User: My target is phosphoribosyl-AMP cyclohydrolase from Alphaproteobacteria: MDEARDKGLALNPKYDRDGLITAVVTDADSGELLMVAHMNAKALQLTRDTGLAHFWSRSRQSLWKKGETSGHMLKVRDLRIDCDQDAVWVKAVPAGPACHTGARSCFFRRIGPEGLTPVDAAG

The starting binder is a nanobody: QVQLQESGGGLVQPGGSLRLSCAASGFTSSFYEMSWVRQAPGEGREWVSSIIISQGNTWYADSVKGRFTIARDNVKNTLYLLMDSLKSDDTAVYYCARVDDIREFESWGQGTQVTVSS

Predicted structure:
Amino acid sequence: MDEARDKGLALNPKYDRDGLITAVVTDADSGELLMVAHMNAKALQLTRDTGLAHFWSRSRQSLWKKGETSGHMLKVRDLRIDCDQDAVWVKAVPAGPACHTGARSCFFRRIGPEGLTPVDAAG
Amino acid sequence: QVQLQESGGGLVQPGGSLRLSCAASGFTSSFYEMSWVRQAPGEGREWVSSIIISQGNTWYADSVKGRFTIARDNVKNTLYLLMDSLKSDDTAVYYCARVDDIREFESWGQGTQVTVSS
């Protein structure tokens, strides 16, 4: 079914051997990359059904509703899947910082030649 | 490792007040988020309030906004939840939690029971 998956209109995610696909989350308004996580089939179903981002926690081996513990929900504006259906793109409206450190994005550190430096909003 | 212990729960009348405490140990990083979460009998967990310890930013669920206050004492390494104007719907076991959505770790305390009844 490779041709049908790559060019068809049926939702047929290509889960990896652990039953997971990558989920990339961006801010629906600015386009800023907020976080990367994983979904299994149930997490994707719940995300579609509720409009709130759900993921699979590899370390806890359980479903994870983003913001259930922190309150920082990710409200889905648009949900897309890549061409071979092994990654999803979540365009979301965040209720607060996406990162537990208080940063708007989990990508708040730059990799440089001598290690990590914070990404300063002033620049 | 982080260790969390809640206390301060009890039986209270509707309209009453309580202050919950969460003693945290084993954590010295300046960048972490703490939350209060509650669970009523037969229901799932409900997020109540969060604070970023290093920055002091706070958030509240709509159901408790204006009635509950989250606060911290960094010297004692203690998190508080001041609950005013309590309702029967606030009856639950209250947990404090250290939240790490990026690293998929959460640390929980054992919980403290709050019962609001006439």
């Amino acid at each position: 079914m490779d041709e049908a998956r790559d060019k068809g209109l049926a939702l047929n995610p290509k889960y990896d051997r652990d039953g997971l696909i990558t989920a990339v989350v961006t801010d629906a308004d600015s386009g800023e990359l907020l976080m990367v996580a994983h979904m299994n089939a149930k997490a994707l179903q719940l995300t579609r059904d509720t409009g709130l981002a759900h993921f699979w926690s590899r370390s806890r081996q359980s479903l994870w509703k983003k913001g259930e513990t922190s309150g920082h929900m990710l409200k889905v504006r648009d949900l897309r899947i890549d061409c071979d259906q092994d990654a999803v793109w979540v365009k979301a409206v965040p209720a607060g910082p996406a990162c537990h450190t208080g940063a708007r994005s989990c990508f708040f550190r730059r990799i440089g030649p001598e290690g990590l430096t914070p990404v300063d909003a002033a620049g | 490792q982080v260790q969390l212990q809640e206390s301060g729960g009890g039986l209270v009348q509707p309209g009453g007040s309580l202050r919950l405490s969460c003693a945290a140990s084993g954590f010295t990083s300046s960048f972490y988020e703490m939350s209060w979460v509650r669970q009523a009998p037969g229901e799932g967990r409900e997020w109540v309030s969060s604070i970023i310890i290093s920055q002091g930013n706070t958030w509240y669920a709509d159901s408790v906004k204006g009635r509950f206050t989250i606060a911290r004492d960094n010297v004692k390494n203690t998190l508080y939840l001041l609950m005013d104007s309590l309702k029967s719907d606030d009856t639950a076991v209250y947990y404090c939690a250290r939240v790490d959505d990026i690293r998929e770790f959460e640390s929980w305390g054992q919980g403290t029971q709050v019962t609001v009844s006439s």

How does it sit, numbering each chain sequentially?

Advisor: All structures and binding effects here are computed, not measured. Binder S35, V37, W47, S50, V99 and W108 gather around the target's T69–G71 loop. CDR2 meets target H72, P97 and G102, while CDR3 reaches target R60, W64, K66 and H100.

User: Is I52→Q + D101→Y expected to enhance or reduce affinity?

Advisor: I52 rests on target G102, while D101 touches target W64 and forms a salt bridge with K66. The pair is expected to reduce affinity. No reliable pose emerges, though losing the charge pairing may contribute.

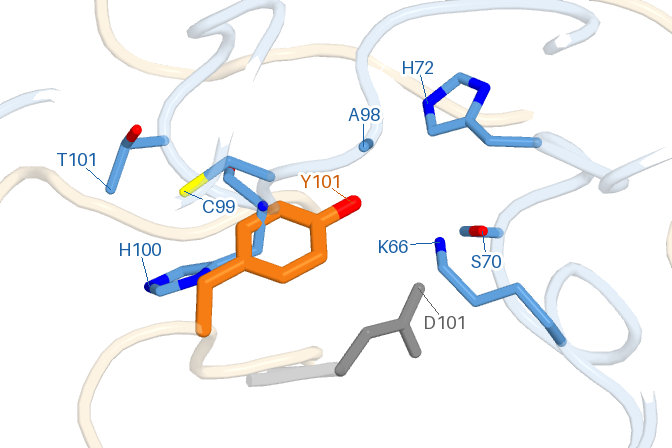
D101→Y near target K66 and H100, with the old side chain gray, the new orange and target residues blue. In every panel, a dashed line is a polar contact in that particular model; the discussion ignores those that don't recur across predictions.

User: What happens to affinity with E33→D + W59→M?

Advisor: E33 hydrogen-bonds to target H72, and W59 lies against target H72 and P97. Predicted affinity falls. The candidate cannot be placed confidently, so contacts offer no explanation.

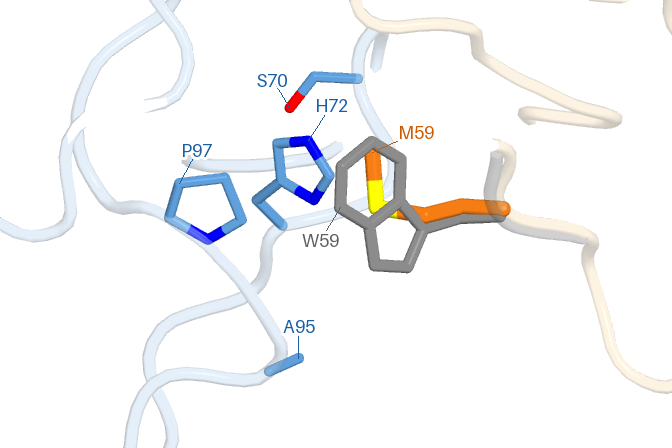
W59→M beside target H72 and P97.

User: How would S35→I + D101→I change engagement?

Advisor: S35 bonds to the backbone of target T69, and D101 pairs with target K66. Modelled engagement weakens. The pose is uncertain, but isoleucine side chains can supply neither polar interaction.

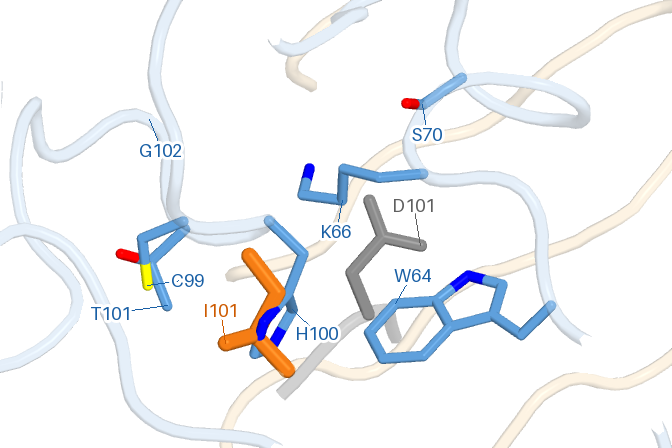
D101→I near target W64 and K66.

User: Should E33→P + F105→G enhance or reduce affinity?

Advisor: E33 bonds to target H72, while F105 has no consistent partner. Affinity is expected to rise greatly, making this the current lead. P33 nestles against target S70 and H72, G105 grazes target R60, and binder Q55 gains a bond to target G102's backbone. Proline may steady CDR1 and glycine free CDR3, but their effects cannot be separated.

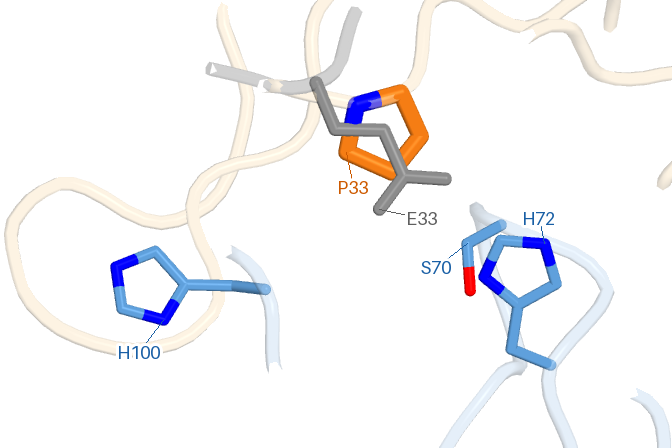
E33→P among target S70, H72 and H100.

User: What does I102→D + E106→S do to affinity?

Advisor: In the current lead, I102 touches target H100 and E106 hydrogen-bonds to target T69. Predicted affinity rises, and both substitutions carry forward. D102 bonds to target W64 and, through its backbone, to target S57 and S59. S106 only brushes target T69, perhaps making room for binder D101, which now bonds there.

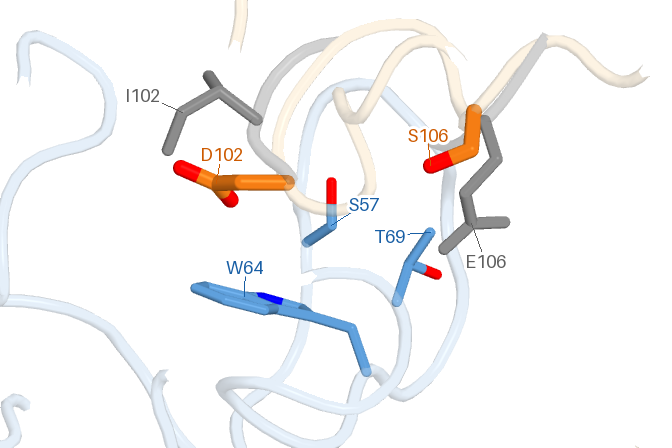
I102→D + E106→S with target S57, W64 and T69.

User: How would W59→Y alter engagement?

Advisor: W59 covers target H72 and P97. Computed engagement weakens. Tyrosine keeps both partners, but binder Q55 loses its packing against target G102, and binder D102 its bond to target W64. The larger ring may seat the binder better.

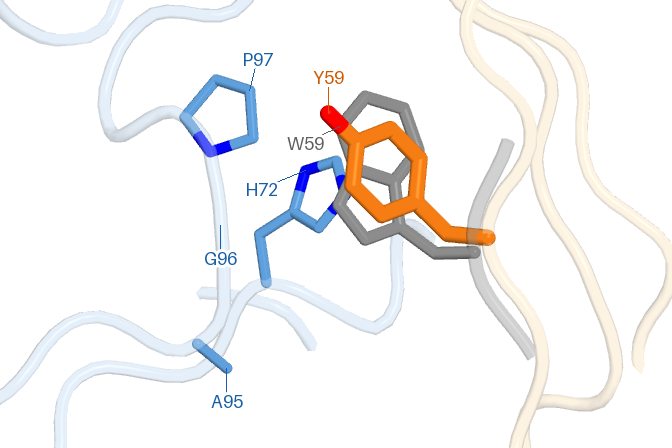
W59→Y beside target H72 and P97.

User: Is V99→I + S106→F likely to enhance or reduce affinity?

Advisor: V99 sits against target T69 and S70, and S106 skims that same threonine. A large reduction is expected. There is no dependable pose, but extra bulk may crowd this loop.

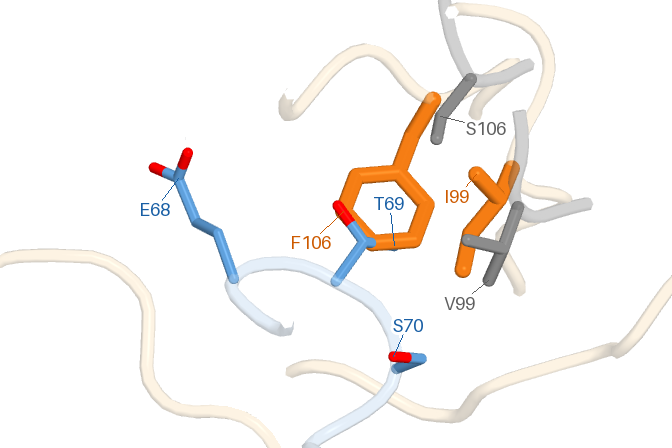
V99→I + S106→F around target E68, T69 and S70.

User: What happens to affinity with W59→V + S106→Q?

Advisor: W59 contacts target H72 and P97, while S106 lightly meets target T69. Predicted affinity falls sharply. Placement is unresolved, though valine plausibly covers too little of the surface under tryptophan.

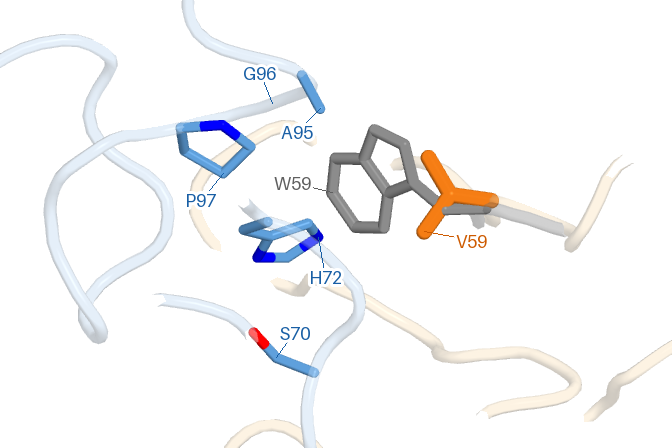
W59→V near target H72, G96 and P97.

User: How would P33→D + D101→L affect engagement?

Advisor: P33 currently rests on target H100, and D101 hydrogen-bonds to target R60 and T69. Modelled engagement weakens greatly. Without a trustworthy pose, lost rigidity and lost polar bonding are only possible explanations.

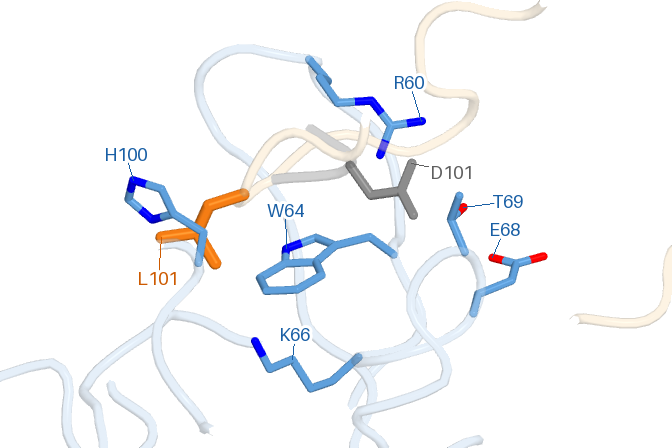
D101→L near target R60, K66 and T69.

User: Would S35→G + G105→A enhance or reduce affinity?

Advisor: S35 bonds to target T69's backbone, and G105 just reaches target R60. Affinity is expected to drop steeply. No convincing pose results; glycine removes the bonding hydroxyl, and alanine might restrict CDR3's shape.

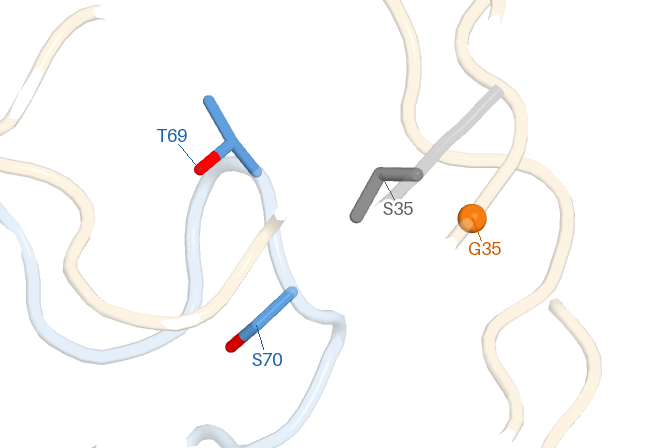
S35→G beside target T69 and S70.

User: What happens to affinity when D102→I is introduced?

Advisor: D102 bonds to target S57, S59 and W64. Predicted affinity rises, so the current lead takes back the starting isoleucine. It lies against target M35 and C106, with its backbone bonding to target K66 and H100. Those sulfur-bearing side chains probably suit a hydrophobic partner. The earlier paired gain therefore traces to E106→S, which stays.

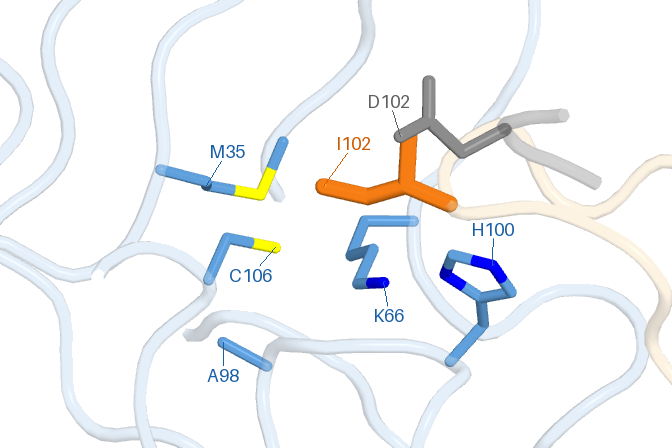
D102→I among target M35, K66, H100 and C106.

User: How would F31→L change engagement?

Advisor: F31 leans on target T101. Computed engagement weakens greatly. Leucine finds no lasting contact, binder Y32 leaves target H100, and binder P33 leaves target S70 and H72. The aromatic ring may position this whole stretch of CDR1.

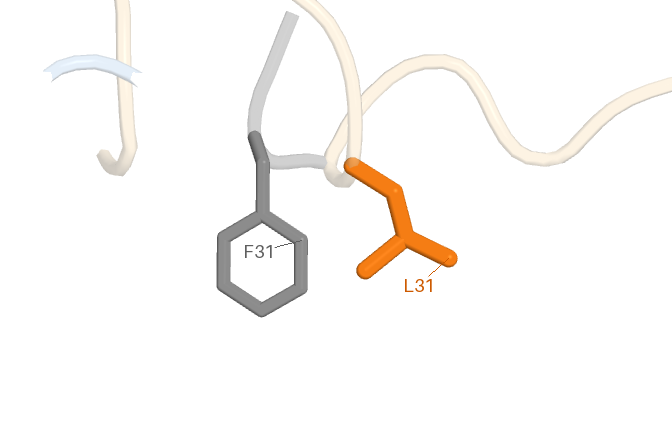
F31→L, with no target residue close enough to draw.

User: Is F31→Q + I102→E expected to enhance or reduce affinity?

Advisor: F31 touches target T101, and I102 meets target M35 and C106. A large reduction is expected. The pose shifts, with E102 forming a salt bridge to target K66 and hydrogen bonds along target G67–S70. Q31 lacks a steady partner, and binder Y32 and P33 lose packing. The new polar bonds apparently cannot offset the losses.

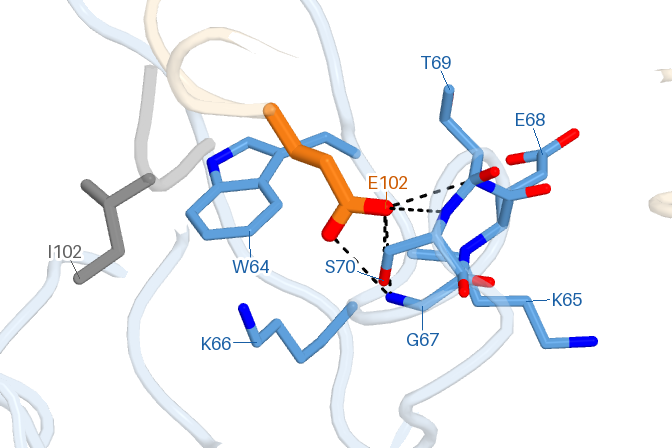
I102→E along target W64 through S70.

User: What does W59→Y do to affinity in the current lead?

Advisor: W59 now spans target H72, G96 and P97 and bonds to target A95's backbone. Predicted affinity falls. Tyrosine retains only target H72 and G96, suggesting again that the broader indole fits better.

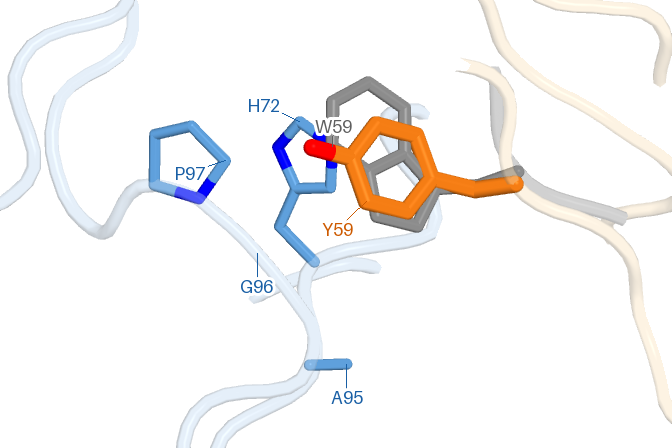
W59→Y with target H72, A95, G96 and P97.

User: How would I53→T + R103→G affect engagement?

Advisor: I53 has no regular partner, while R103 lies against target W64 and bonds through its backbone to target R60. Modelled engagement weakens greatly. T53 stays unengaged, G103 scarcely reaches target T69 and S70, and CDR1 loses packing. Glycine may uncover the target's tryptophan and loosen CDR3, though T53 could also contribute.

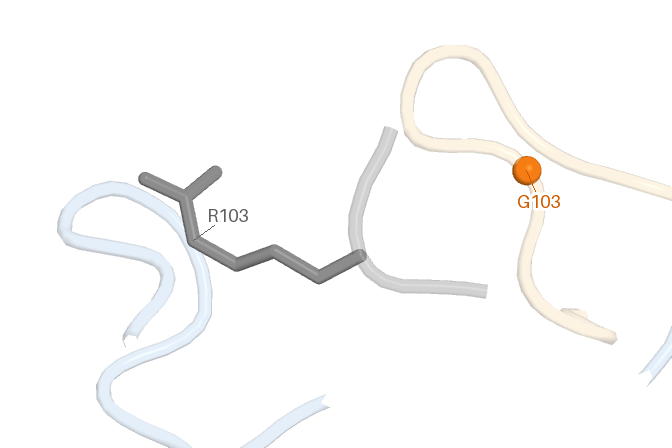
R103→G, with no target residue near enough to show.

User: Should I52→L + I102→R enhance or reduce affinity?

Advisor: I52 contacts target H72 and P97, and I102 contacts target M35 and C106. Affinity is expected to fall substantially. L52 instead meets target G102, R102 meets target W64, and binder P33 and Q55 lose contacts. Altered branching and a charge in place of a hydrophobic anchor may both spoil the fit.

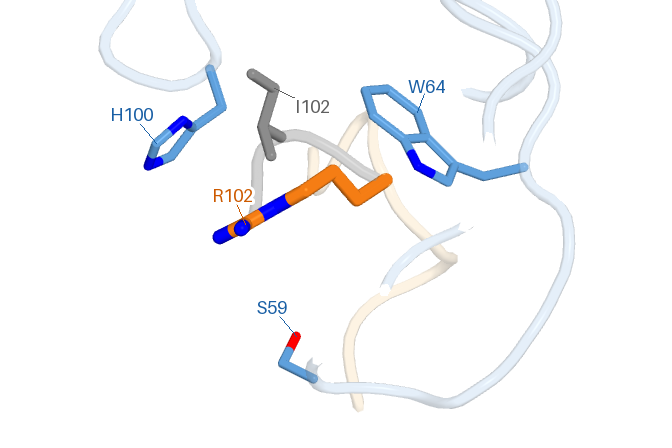
I102→R near target S59, W64 and H100.

User: What happens to affinity with S50→N + R103→M?

Advisor: S50 bonds to target S70's backbone, and R103 engages target R60 and W64. Predicted affinity falls. N50 touches target S70 and bonds to target H72, while M103 rests on target S57 and W64. Binder P33, I102 and E104 lose contacts, which may outweigh the new ones.

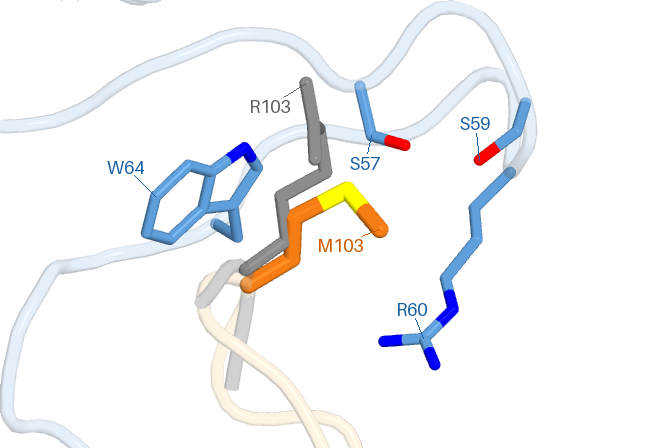
R103→M among target S57, R60 and W64.

User: Which candidate comes out best overall?

Advisor: The one carrying E33→P + F105→G + E106→S, predicted to bind far better than the start, with a confidently modelled interface: QVQLQESGGGLVQPGGSLRLSCAASGFTSSFYPMSWVRQAPGEGREWVSSIIISQGNTWYADSVKGRFTIARDNVKNTLYLLMDSLKSDDTAVYYCARVDDIREGSSWGQGTQVTVSS

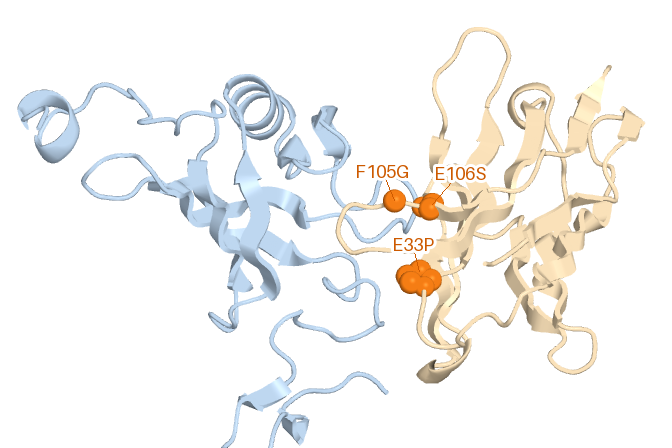
The final complex, with the target pale blue, the binder pale orange and side chains differing from the start as orange spheres.

User: What does this target want from a binder?

Advisor: The predictions favor a close fit around the target's T69–G71 loop, with small hydrogen-bonding side chains at binder S35 and S50 and nonpolar packing from V37, W47, V99 and W108. Acidic binder E104 pairs with target K66 and bonds along that loop, though no candidate varies it.

Single substitutions support the binder's aromatic F31 against target T101, broad W59 over target H72 and P97, and hydrophobic I102 against target M35 and C106. Small S106 is favored in the binder, as are P33 and G105 together. The case for keeping its I52, over target H72 and P97, and its R103, against target W64, rests only on paired changes.

The predictions argue against shrinking binder W59, removing the ring at 31 or placing a charge at 102. More tentatively, they disfavor hydrophobic replacements for binder D101 and added bulk around target T69.